# Fitting a two-helix minibinder to an ArsR family regulator

A surface that combines exposed hydrophobic side chains with clusters of charge poses a double problem. A binder must cover the nonpolar groups closely, and it must offer polar partners to any charges it shields from water. The target here, an ArsR family transcriptional regulator from Haloferacales, presents such a surface: an aromatic-bearing helix beside glutamate-rich loops and a few strands.

Target sequence: MTGKQESMSTGDRDTDEELVSLLDDRYAREILVETREEPRSADALSEACDASASTIYRRIERLRKHDLLEGQQRLDPDGHHYEVYAARLRKVTIELTPDGFTVTVDCEEDEETAADRFTSLYEELSGT

Starting 64-residue binder: MTEKQEIELLRIAFRLAVGEIIEAVREEGPYSEDAFYWRAGRRINAAARAFNRKLDEIREKYAQ

Backbone model:
């Protein structure tokens, strides 16, 4: 079982171009900044970025498509569901190689990586 | 190696994994206190699920 997660290189020029275009977007960057330390609802982001809800949702959709932002359901005191968003993005590296641009994203360590690390620790201790 | 020995090693690995997770999340920060527990908790829960799966495998191995 190779459970290692690595930084994602997109490897696709259309995908790299879309990702770079997304990071050039001011609202996408502001959303990532505003959600780095604390999850925020779309309403809170609309307020923080001084942008319409539709503007915020369009950027959230694009950020989630690229796995740069994740959502969670929350329950307010009245029992209504709402979603909050937290940045996954840690670093983006853009490299010009002989074969063209390579875009690599480094995101928050996910649950799969944590489970794999635990398994590796057990295998190391048990000699497997 | 006995069943008890494998389970003990599994528990040790889990404790080590939890410690590593807490340090990793601390290094990623700063986070609000709620965000810290949420981020660490997700990873700890994933490790716990892997622990339970491996525990079941060990018990099945020695039940034969």
């Amino acid at each position: 079982m190779t459970g290692k997660q690595e930084s994602m290189s997109t490897g696709d020029r259309d995908t790299d171009e879309e990702l770079v275009s997304l990071l050039d977007d001011r609202y996408a960057r502001e959303i990532l900044v505003e959600t780095r330390e604390e999850p925020r609802s779309a309403d809170a982001l609309s307020e923080a970025c001084d942008a319409s809800a539709s503007t915020i949702y369009r950027r959230i959709e694009r950020l989630r498509k690229h796995d740069l932002l994740e959502g969670q359901q929350r329950l307010d005191p009245d029992g209504h569901h709402y979603e909050v968003y937290a940045a996954r993005l840690r670093k983006v590296t853009i490299e010009l190689t002989p074969d063209g641009f390579t875009v690599t994203v480094d995101c928050e360590e996910d649950e799969e990586t944590a489970a794999d690390r635990f398994t590796s620790l057990y295998e190391e201790l048990s000699g497997t | 190696m006995t069943e008890k020995q494998e389970i003990e090693l599994l528990r040790i690995a889990f404790r080590l994994a939890v410690g590593e997770i807490i340090e990793a999340v601390r290094e990623e920060g700063p986070y609000s206190e709620d965000a810290f527990y949420w981020r660490a908790g997700r990873r700890i829960n994933a490790a716990a699920r892997a622990f339970n799966r491996k525990l079941d495998e060990i018990r099945e191995k020695y039940a034969q």

Every structure described here, and every gain, loss or lack of change in binding, is a computational estimate rather than a measurement.

Each variant is built on the baseline, the best design so far, and replaces it only by outperforming it. All mutations are in the binder.

## E6H/A35I/A47E

Binder Glu6 hydrogen-bonds to target Tyr122. Ala35 grazes target Glu37 and Pro39, and Ala47 lightly touches target Ala114, Ala115 and Phe118. The predicted effect of E6H/A35I/A47E is to reduce binding relative to the starting design.

His6 keeps the hydrogen bond, Ile35 packs against target Glu38 and Pro39, and Glu47 presses against target Ala115 and Phe118. Placing a carboxylate beside nonpolar groups may be costly, but the three mutations cannot be separated.

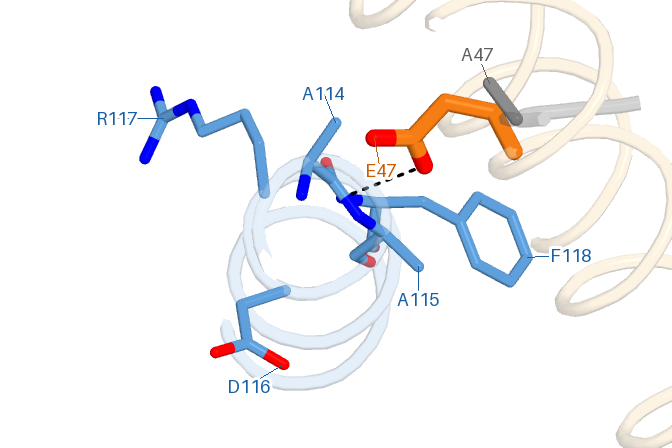
A47E beside target Ala114, Ala115 and Phe118, with the old side chain gray, the new one orange and target residues blue. Dashes in these pictures mark polar contacts in a single prediction; the text counts only contacts that most of the models share.

## I12F

Ile12, in the binder's first helix, rests against target Leu125. Predicted binding by the I12F variant resembles that of the baseline. Phenylalanine meets the same leucine and finds no further partner, so its extra bulk apparently adds little.

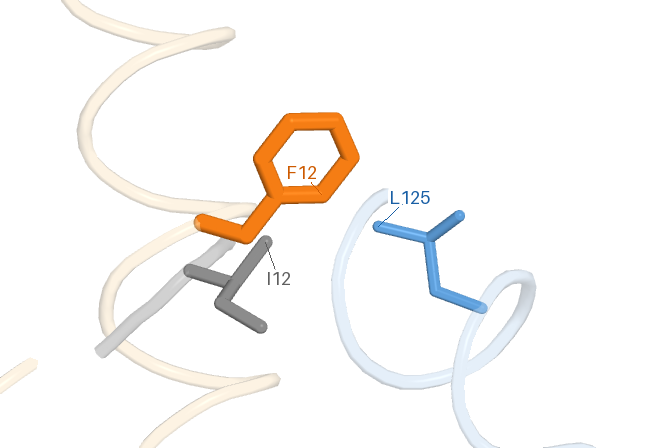
I12F beside target Leu125.

## L9M

One turn earlier, binder Leu9 contacts target Tyr122, Leu125 and Ser126. L9M is expected to leave the binder holding the target about as tightly. Methionine, similarly sized and nonpolar, covers the same residues, suggesting that leucine's branched shape is not required.

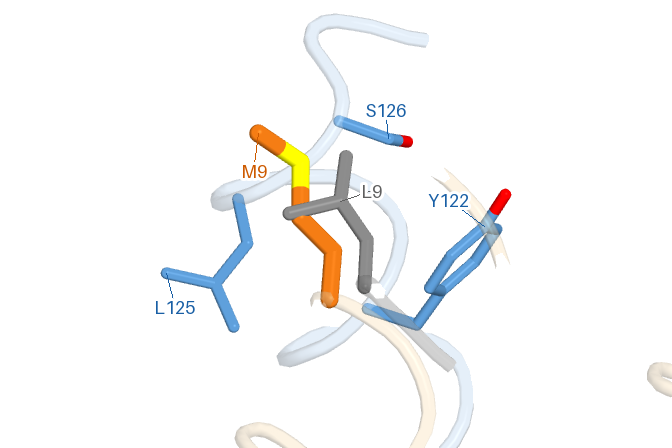
L9M with target Tyr122, Leu125 and Ser126.

## R15P/R43L

Binder Arg15 has no lasting target contact. Arg43, in the second helix, forms a salt bridge with target Glu108 and touches Glu109 and Ala114. According to the prediction, R15P/R43L makes the binder better at holding the target, and it becomes the baseline.

Leu43 lies against target Glu111 and Ala114, while binder Tyr31 gains a hydrogen bond to target Glu108. Pro15 makes no steady contact, although proline can bend a helix. Either nonpolar packing or altered helix geometry could account for the gain.

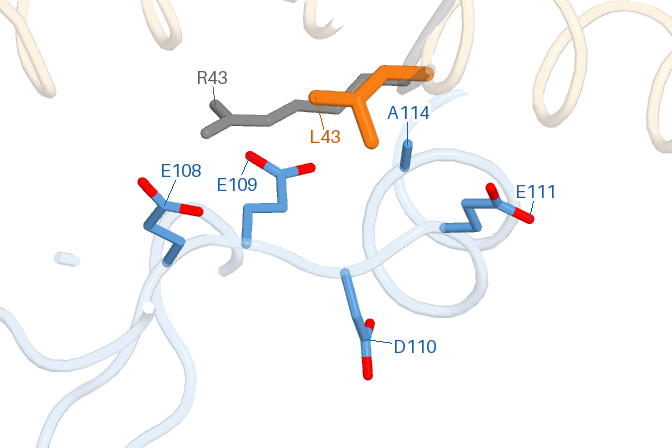
R43L near target Glu108, Glu111 and Ala114.

## L10D

Binder Leu10 nestles against the rings of target Phe118 and Tyr122. The computed effect of L10D is a sharp reduction in binding, and the variant has no reliably modelled position on the target. Aspartate probably removes hydrophobic packing while forcing a charge against the aromatic patch.

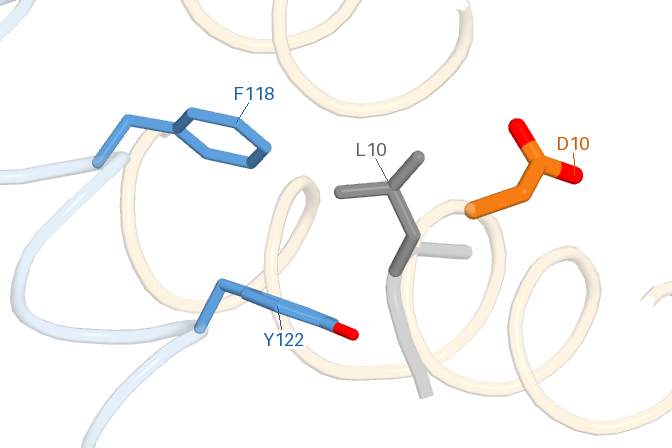
L10D, laid onto the baseline pose, beside target Phe118 and Tyr122.

## A17L

The methyl group of binder Ala17 touches target Phe118. Predicted binding by the A17L variant trails far behind the baseline.

Leucine reaches target Arg117 and Leu121 as well as Phe118, but binder Ala13 loses touch with target Tyr122. The larger side chain probably props the helices apart, showing how added contact can come at the expense of fit.

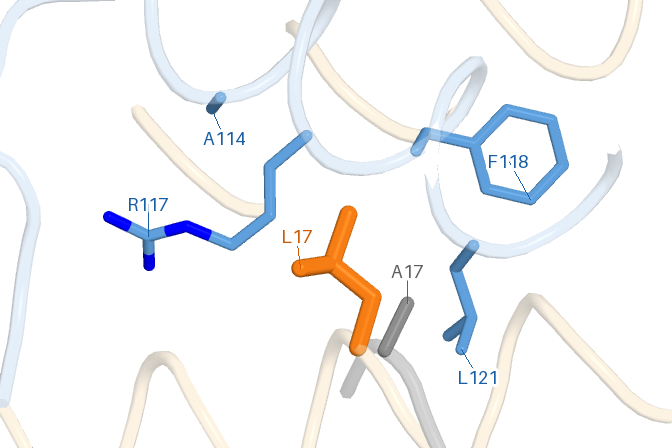
A17L among target Arg117, Phe118 and Leu121.

## E27D/W38D

Binder Glu27 has no steady partner, while Trp38 lies against Gln72 on a target strand. E27D/W38D is expected to leave the binder holding the target much less tightly.

Neither aspartate engages the target. The binder shifts, and its Glu28 loses a backbone hydrogen bond to target Arg36. Replacing a broad ring with a carboxylate near target Glu70 is the likelier cause, though it is not tested alone.

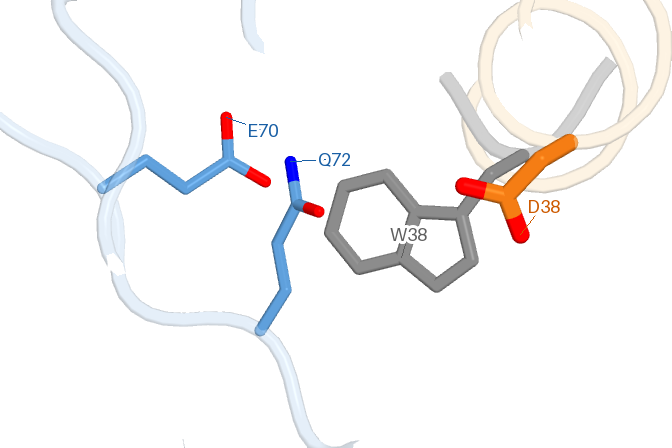
W38D near target Glu70 and Gln72.

## L16A

Binder Leu16 only brushes target Leu121 and Leu125. According to the prediction, L16A improves the binder's hold, and it is carried forward.

Ala16 still grazes target Leu121, and binder Met1 lets go of target Ser126. These contacts do not explain the gain.

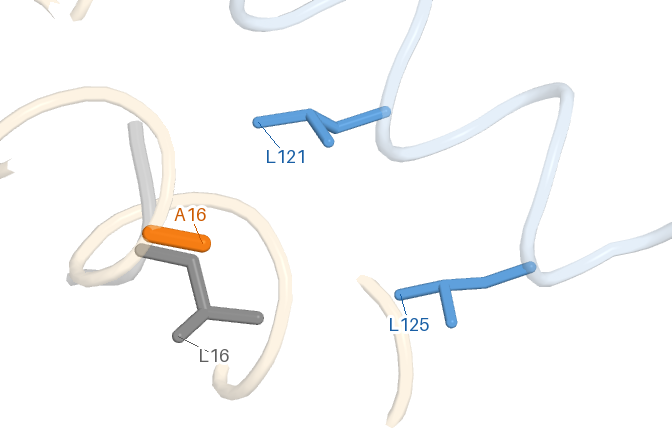
L16A beside target Leu121 and Leu125.

## Y31R

Tyr31, in the binder's connecting loop, touches target Glu37 and hydrogen-bonds to Glu108. What Y31R does to predicted binding is weaken it.

Arg31 forms a salt bridge with target Glu108 but also approaches target Arg36, and binder Gly29 loses its backbone hydrogen bond to that arginine. Repulsion and a disturbed loop may outweigh the new ion pair.

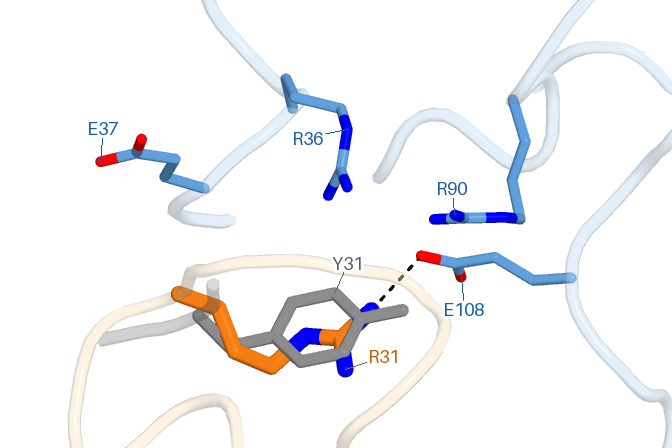
Y31R among target Arg36, Glu37 and Glu108.

## L9K/E28D

Binder Leu9 covers target Tyr122, Leu125 and Ser126. Glu28 makes backbone-mediated hydrogen bonds with target Arg36, Arg90 and Glu109, but sits near the negative charges of Glu108 and Glu109. Modelled binding by L9K/E28D is on a par with the baseline.

Lys9 still packs against target Tyr122 and Leu125, presumably through its hydrocarbon stem. Asp28 forms salt bridges with both target arginines, while binder Tyr31 loses its bond to target Glu108. Gains and losses may cancel.

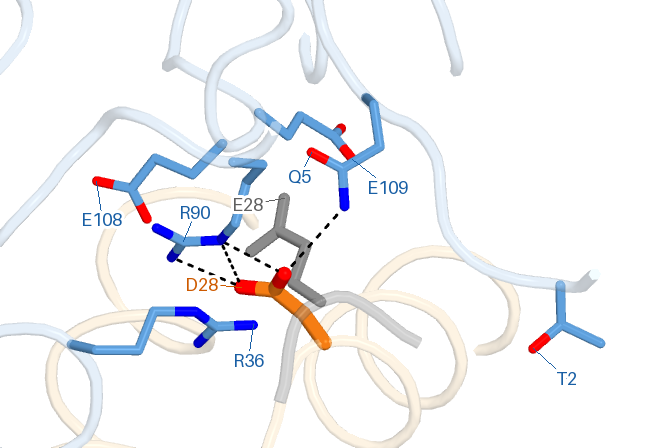
E28D with target Arg36, Arg90, Glu108 and Glu109.

## A13V/Y31Q

Binder Ala13 fits among target Phe118, Leu121 and Tyr122, and Tyr31 contacts target Glu37 and Glu108. A13V/Y31Q probably leaves the binder gripping far less tightly, with no dependable placement in the model.

Branched valine may be too bulky for the space that alanine fills, although losing the tyrosine could also contribute.

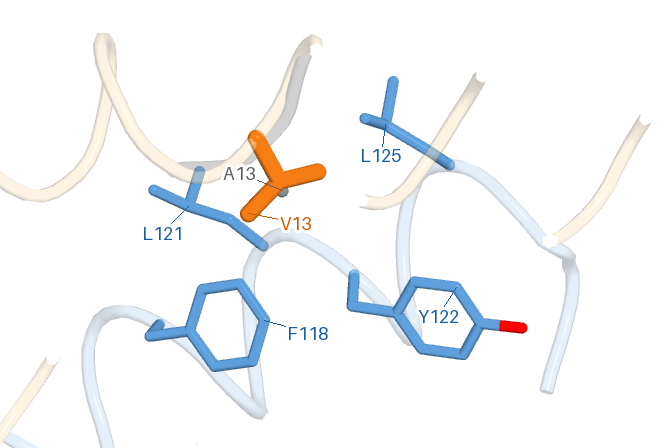
A13V, laid onto the baseline pose, among target Phe118, Leu121 and Tyr122.

## A35L

Ala35, early in the binder's second helix, makes only glancing contact with the target loop of Glu37, Glu38 and Pro39. According to the prediction, A35L makes the binder better at holding the target, so it becomes the baseline.

Leucine packs against that whole stretch and reaches target Ala86. Nearby, binder Ser32 gains a hydrogen bond to the target Glu37 backbone, and binder Glu28 pairs with target Arg90. Leucine seems to fill vacant space and settle the neighboring polar groups.

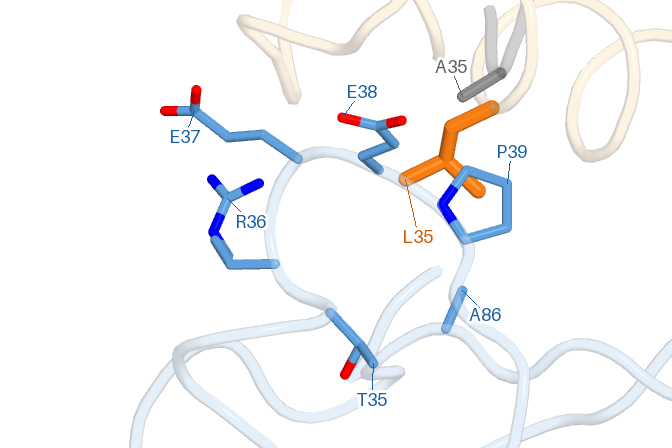
A35L against target Glu37, Glu38, Pro39 and Ala86.

## L43R

Binder Leu43 now contacts target Glu109, Asp110 and Ala114. The computed effect of returning it to arginine is a large drop in binding.

Arg43 recovers its salt bridge with target Glu108, but binder Glu20 and Glu28 lose theirs with target Arg117 and Arg90, respectively. In this background, accommodating arginine appears to disturb other pairings.

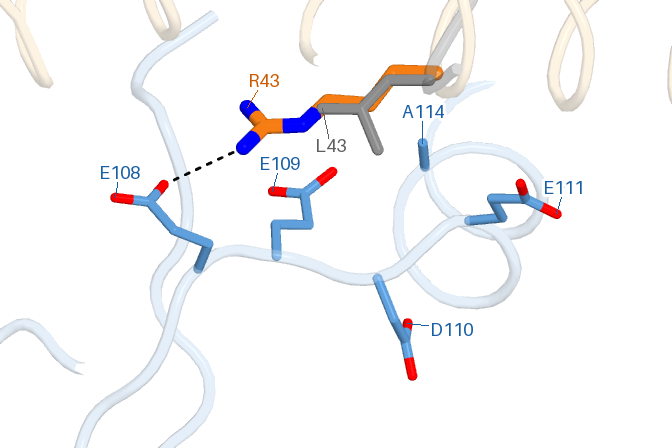
L43R near target Glu108, Glu109, Asp110 and Ala114.

## I12V/E27Q

Binder Ile12 touches target Leu125, and Glu27 lacks a steady partner. Predicted binding by I12V/E27Q falls short of the baseline.

Val12 retains the leucine contact and Gln27 meets target Thr2. However, binder Ala13 leaves target Phe118, and the salt bridge from binder Glu20 to target Arg117 disappears. The first helix may sit less snugly, through either mutation or both.

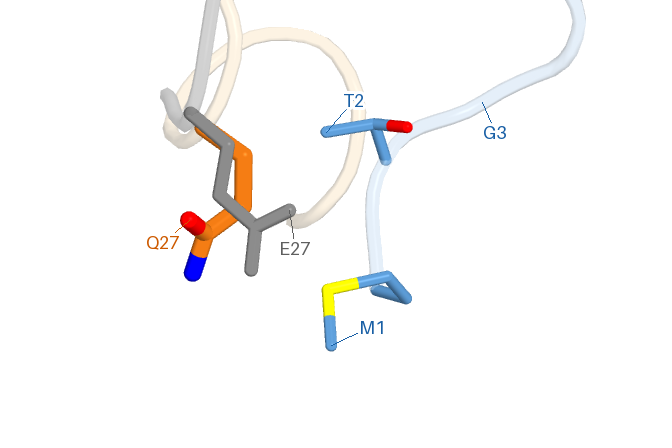
E27Q near target Met1, Thr2 and Gly3.

## A17I/R39G/I58Q

Binder Ala17 touches target Phe118, and Ile58 touches Tyr122. Binder Arg39 forms salt bridges with target Glu70 and Glu108 and hydrogen-bonds to the Ala87 backbone. A17I/R39G/I58Q is expected to leave binding much weaker, and no trustworthy complex emerges.

Each mutation is suspect: isoleucine adds bulk where leucine fares poorly, glycine removes a charge and tends to loosen helices, and glutamine makes a nonpolar contact polar.

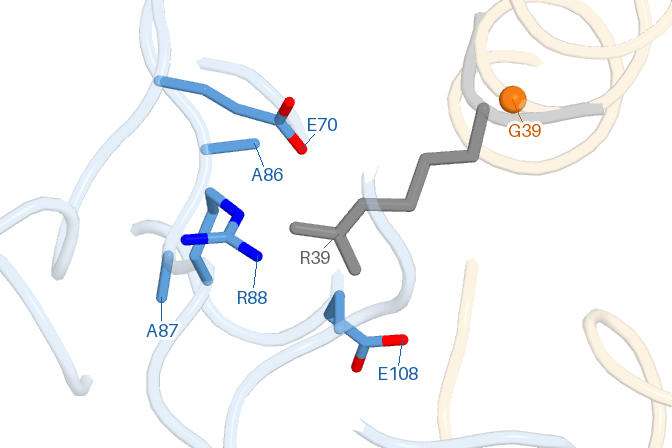
R39G, laid onto the baseline pose, near target Glu70, Ala87 and Glu108.

## E20D/R39A

Binder Glu20 pairs with target Arg117 and touches Leu121, while binder Arg39 links target Glu70 and Glu108. According to the prediction, E20D/R39A makes the binder far worse at holding the target.

The shorter Asp20 scarcely reaches either former partner, and Ala39 has no lasting contact. Binder Glu28 and Ser32 also lose backbone hydrogen bonds to target Arg36 and Glu37. The salt bridges probably help align the interface, though neither mutation can be singled out.

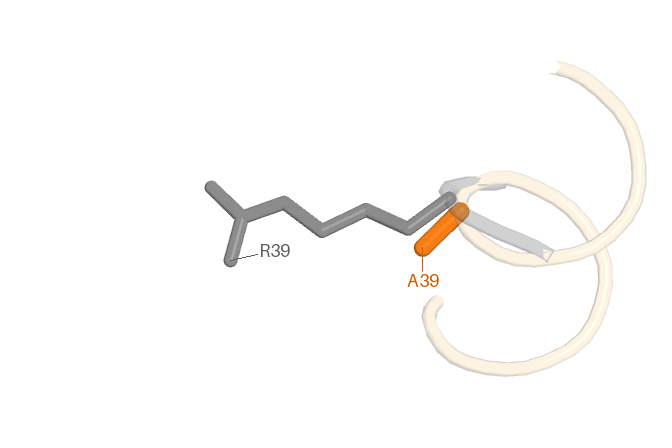
R39A, with the old binder laid onto the new pose and no target residue close enough to draw.

## L9Y/R49F

Binder Leu9 lies against target Tyr122, Leu125 and Ser126, and Arg49 forms a salt bridge with target Glu111. What L9Y/R49F does to predicted binding is essentially nothing.

Tyr9 keeps leucine's partners, while Phe49 makes no steady contact. The lost salt bridge seems dispensable, unless tyrosine compensates for it.

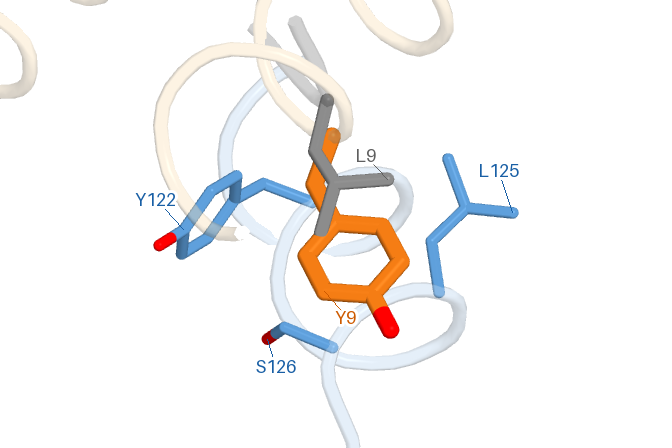
L9Y with target Tyr122, Leu125 and Ser126.

## A16L/L43R/A48S

Binder Ala16 skims target Leu121, Leu43 contacts target Glu109, Asp110 and Ala114, and Ala48 has no steady partner. Predicted binding by A16L/L43R/A48S surpasses that of the baseline, and the variant takes its place.

Leu16 touches the target only lightly, and Ser48 makes no lasting contact. Arg43 pairs with target Glu108 despite the nearby positive charge of Arg90. Binder Arg42 and Ala47 gain packing against target Glu111 and Phe118, respectively, while Leu9 and Ile12 withdraw from target Leu125.

Since L43R alone is strongly unfavorable, Leu16, Ser48 or both apparently change its effect, perhaps by repositioning the helices. The contacts do not establish how.

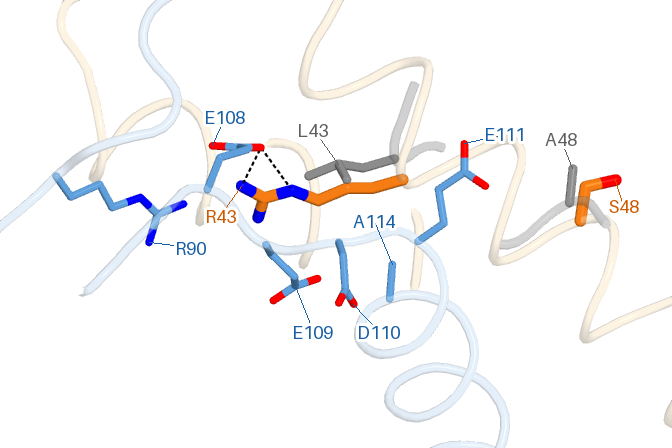
L43R and A48S, with target Arg90, Glu108, Glu109 and Ala114.

## A17N/S32A/L35F

Binder Ala17 touches target Phe118, Ser32 hydrogen-bonds to the target Glu37 backbone, and Leu35 covers target Glu37, Glu38, Pro39 and Ala86. A17N/S32A/L35F probably leaves the binder attached much less tightly.

Asn17 and Phe35 keep their predecessors' partners. Ala32 retains a backbone-to-backbone bond but loses the hydroxyl's, and binder Glu28 and Asp34 lose salt bridges to target Arg90 and Arg74. A larger, polar residue against target Phe118 is a plausible liability, though all three mutations may contribute.

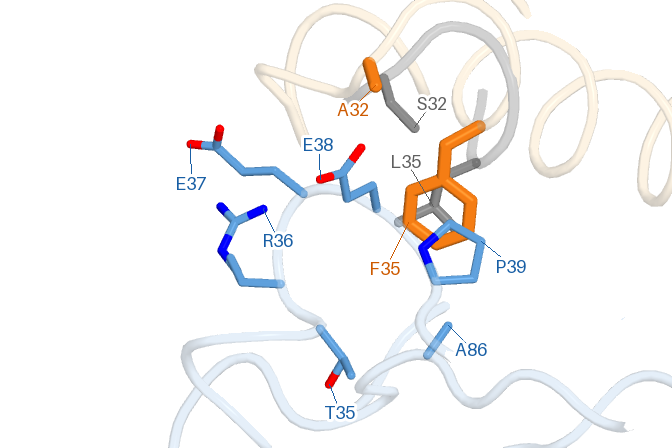
L35F and S32A beside target Glu37, Glu38, Pro39 and Ala86.

## The resulting design

The best design is the A16L/L43R/A48S variant. Because positions 16 and 43 have reverted, it differs from the start only by R15P/A35L/A48S. It is predicted to bind far better than the starting design, with a confidently modelled interface.

Final sequence: MTEKQEIELLRIAFPLAVGEIIEAVREEGPYSEDLFYWRAGRRINAASRAFNRKLDEIREKYAQ

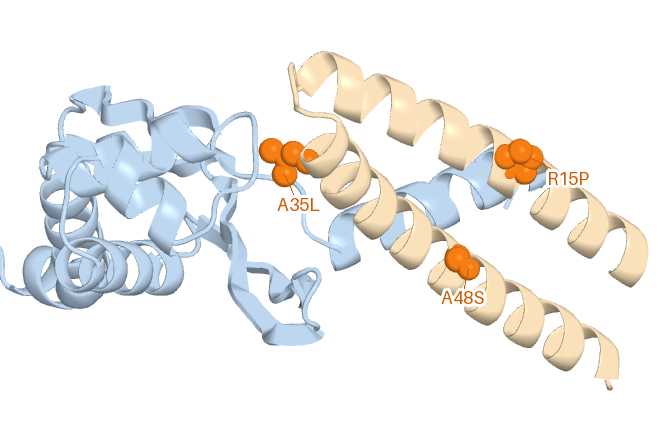
The final complex, with the target pale blue, the binder pale orange and side chains that differ from the start shown as orange spheres.

## What this target wants from a binder

Against target Phe118 and Tyr122, the predictions favor close nonpolar packing: binder Leu10, supported by Phe14 and Phe51, with small alanines at 13 and 17. Avoid a carboxylate at 10 and added bulk at 17, and probably at 13. Binder position 9 tolerates varied large side chains.

At the target loop from Arg36 to Pro39 and the adjoining strands, the models favor leucine at binder position 35, alongside Trp38 and the hydrogen bonds from Glu28, Gly29 and Ser32. Arginine at binder position 31 is disfavored, probably because it approaches target Arg36.

For target Glu70 and Glu108, the predictions favor keeping binder Arg39, although its removal is tested only alongside other mutations. Binder position 43 can take leucine or arginine depending on the surrounding sequence. Throughout, the models reward a new contact mainly when the rest of the interface stays well seated.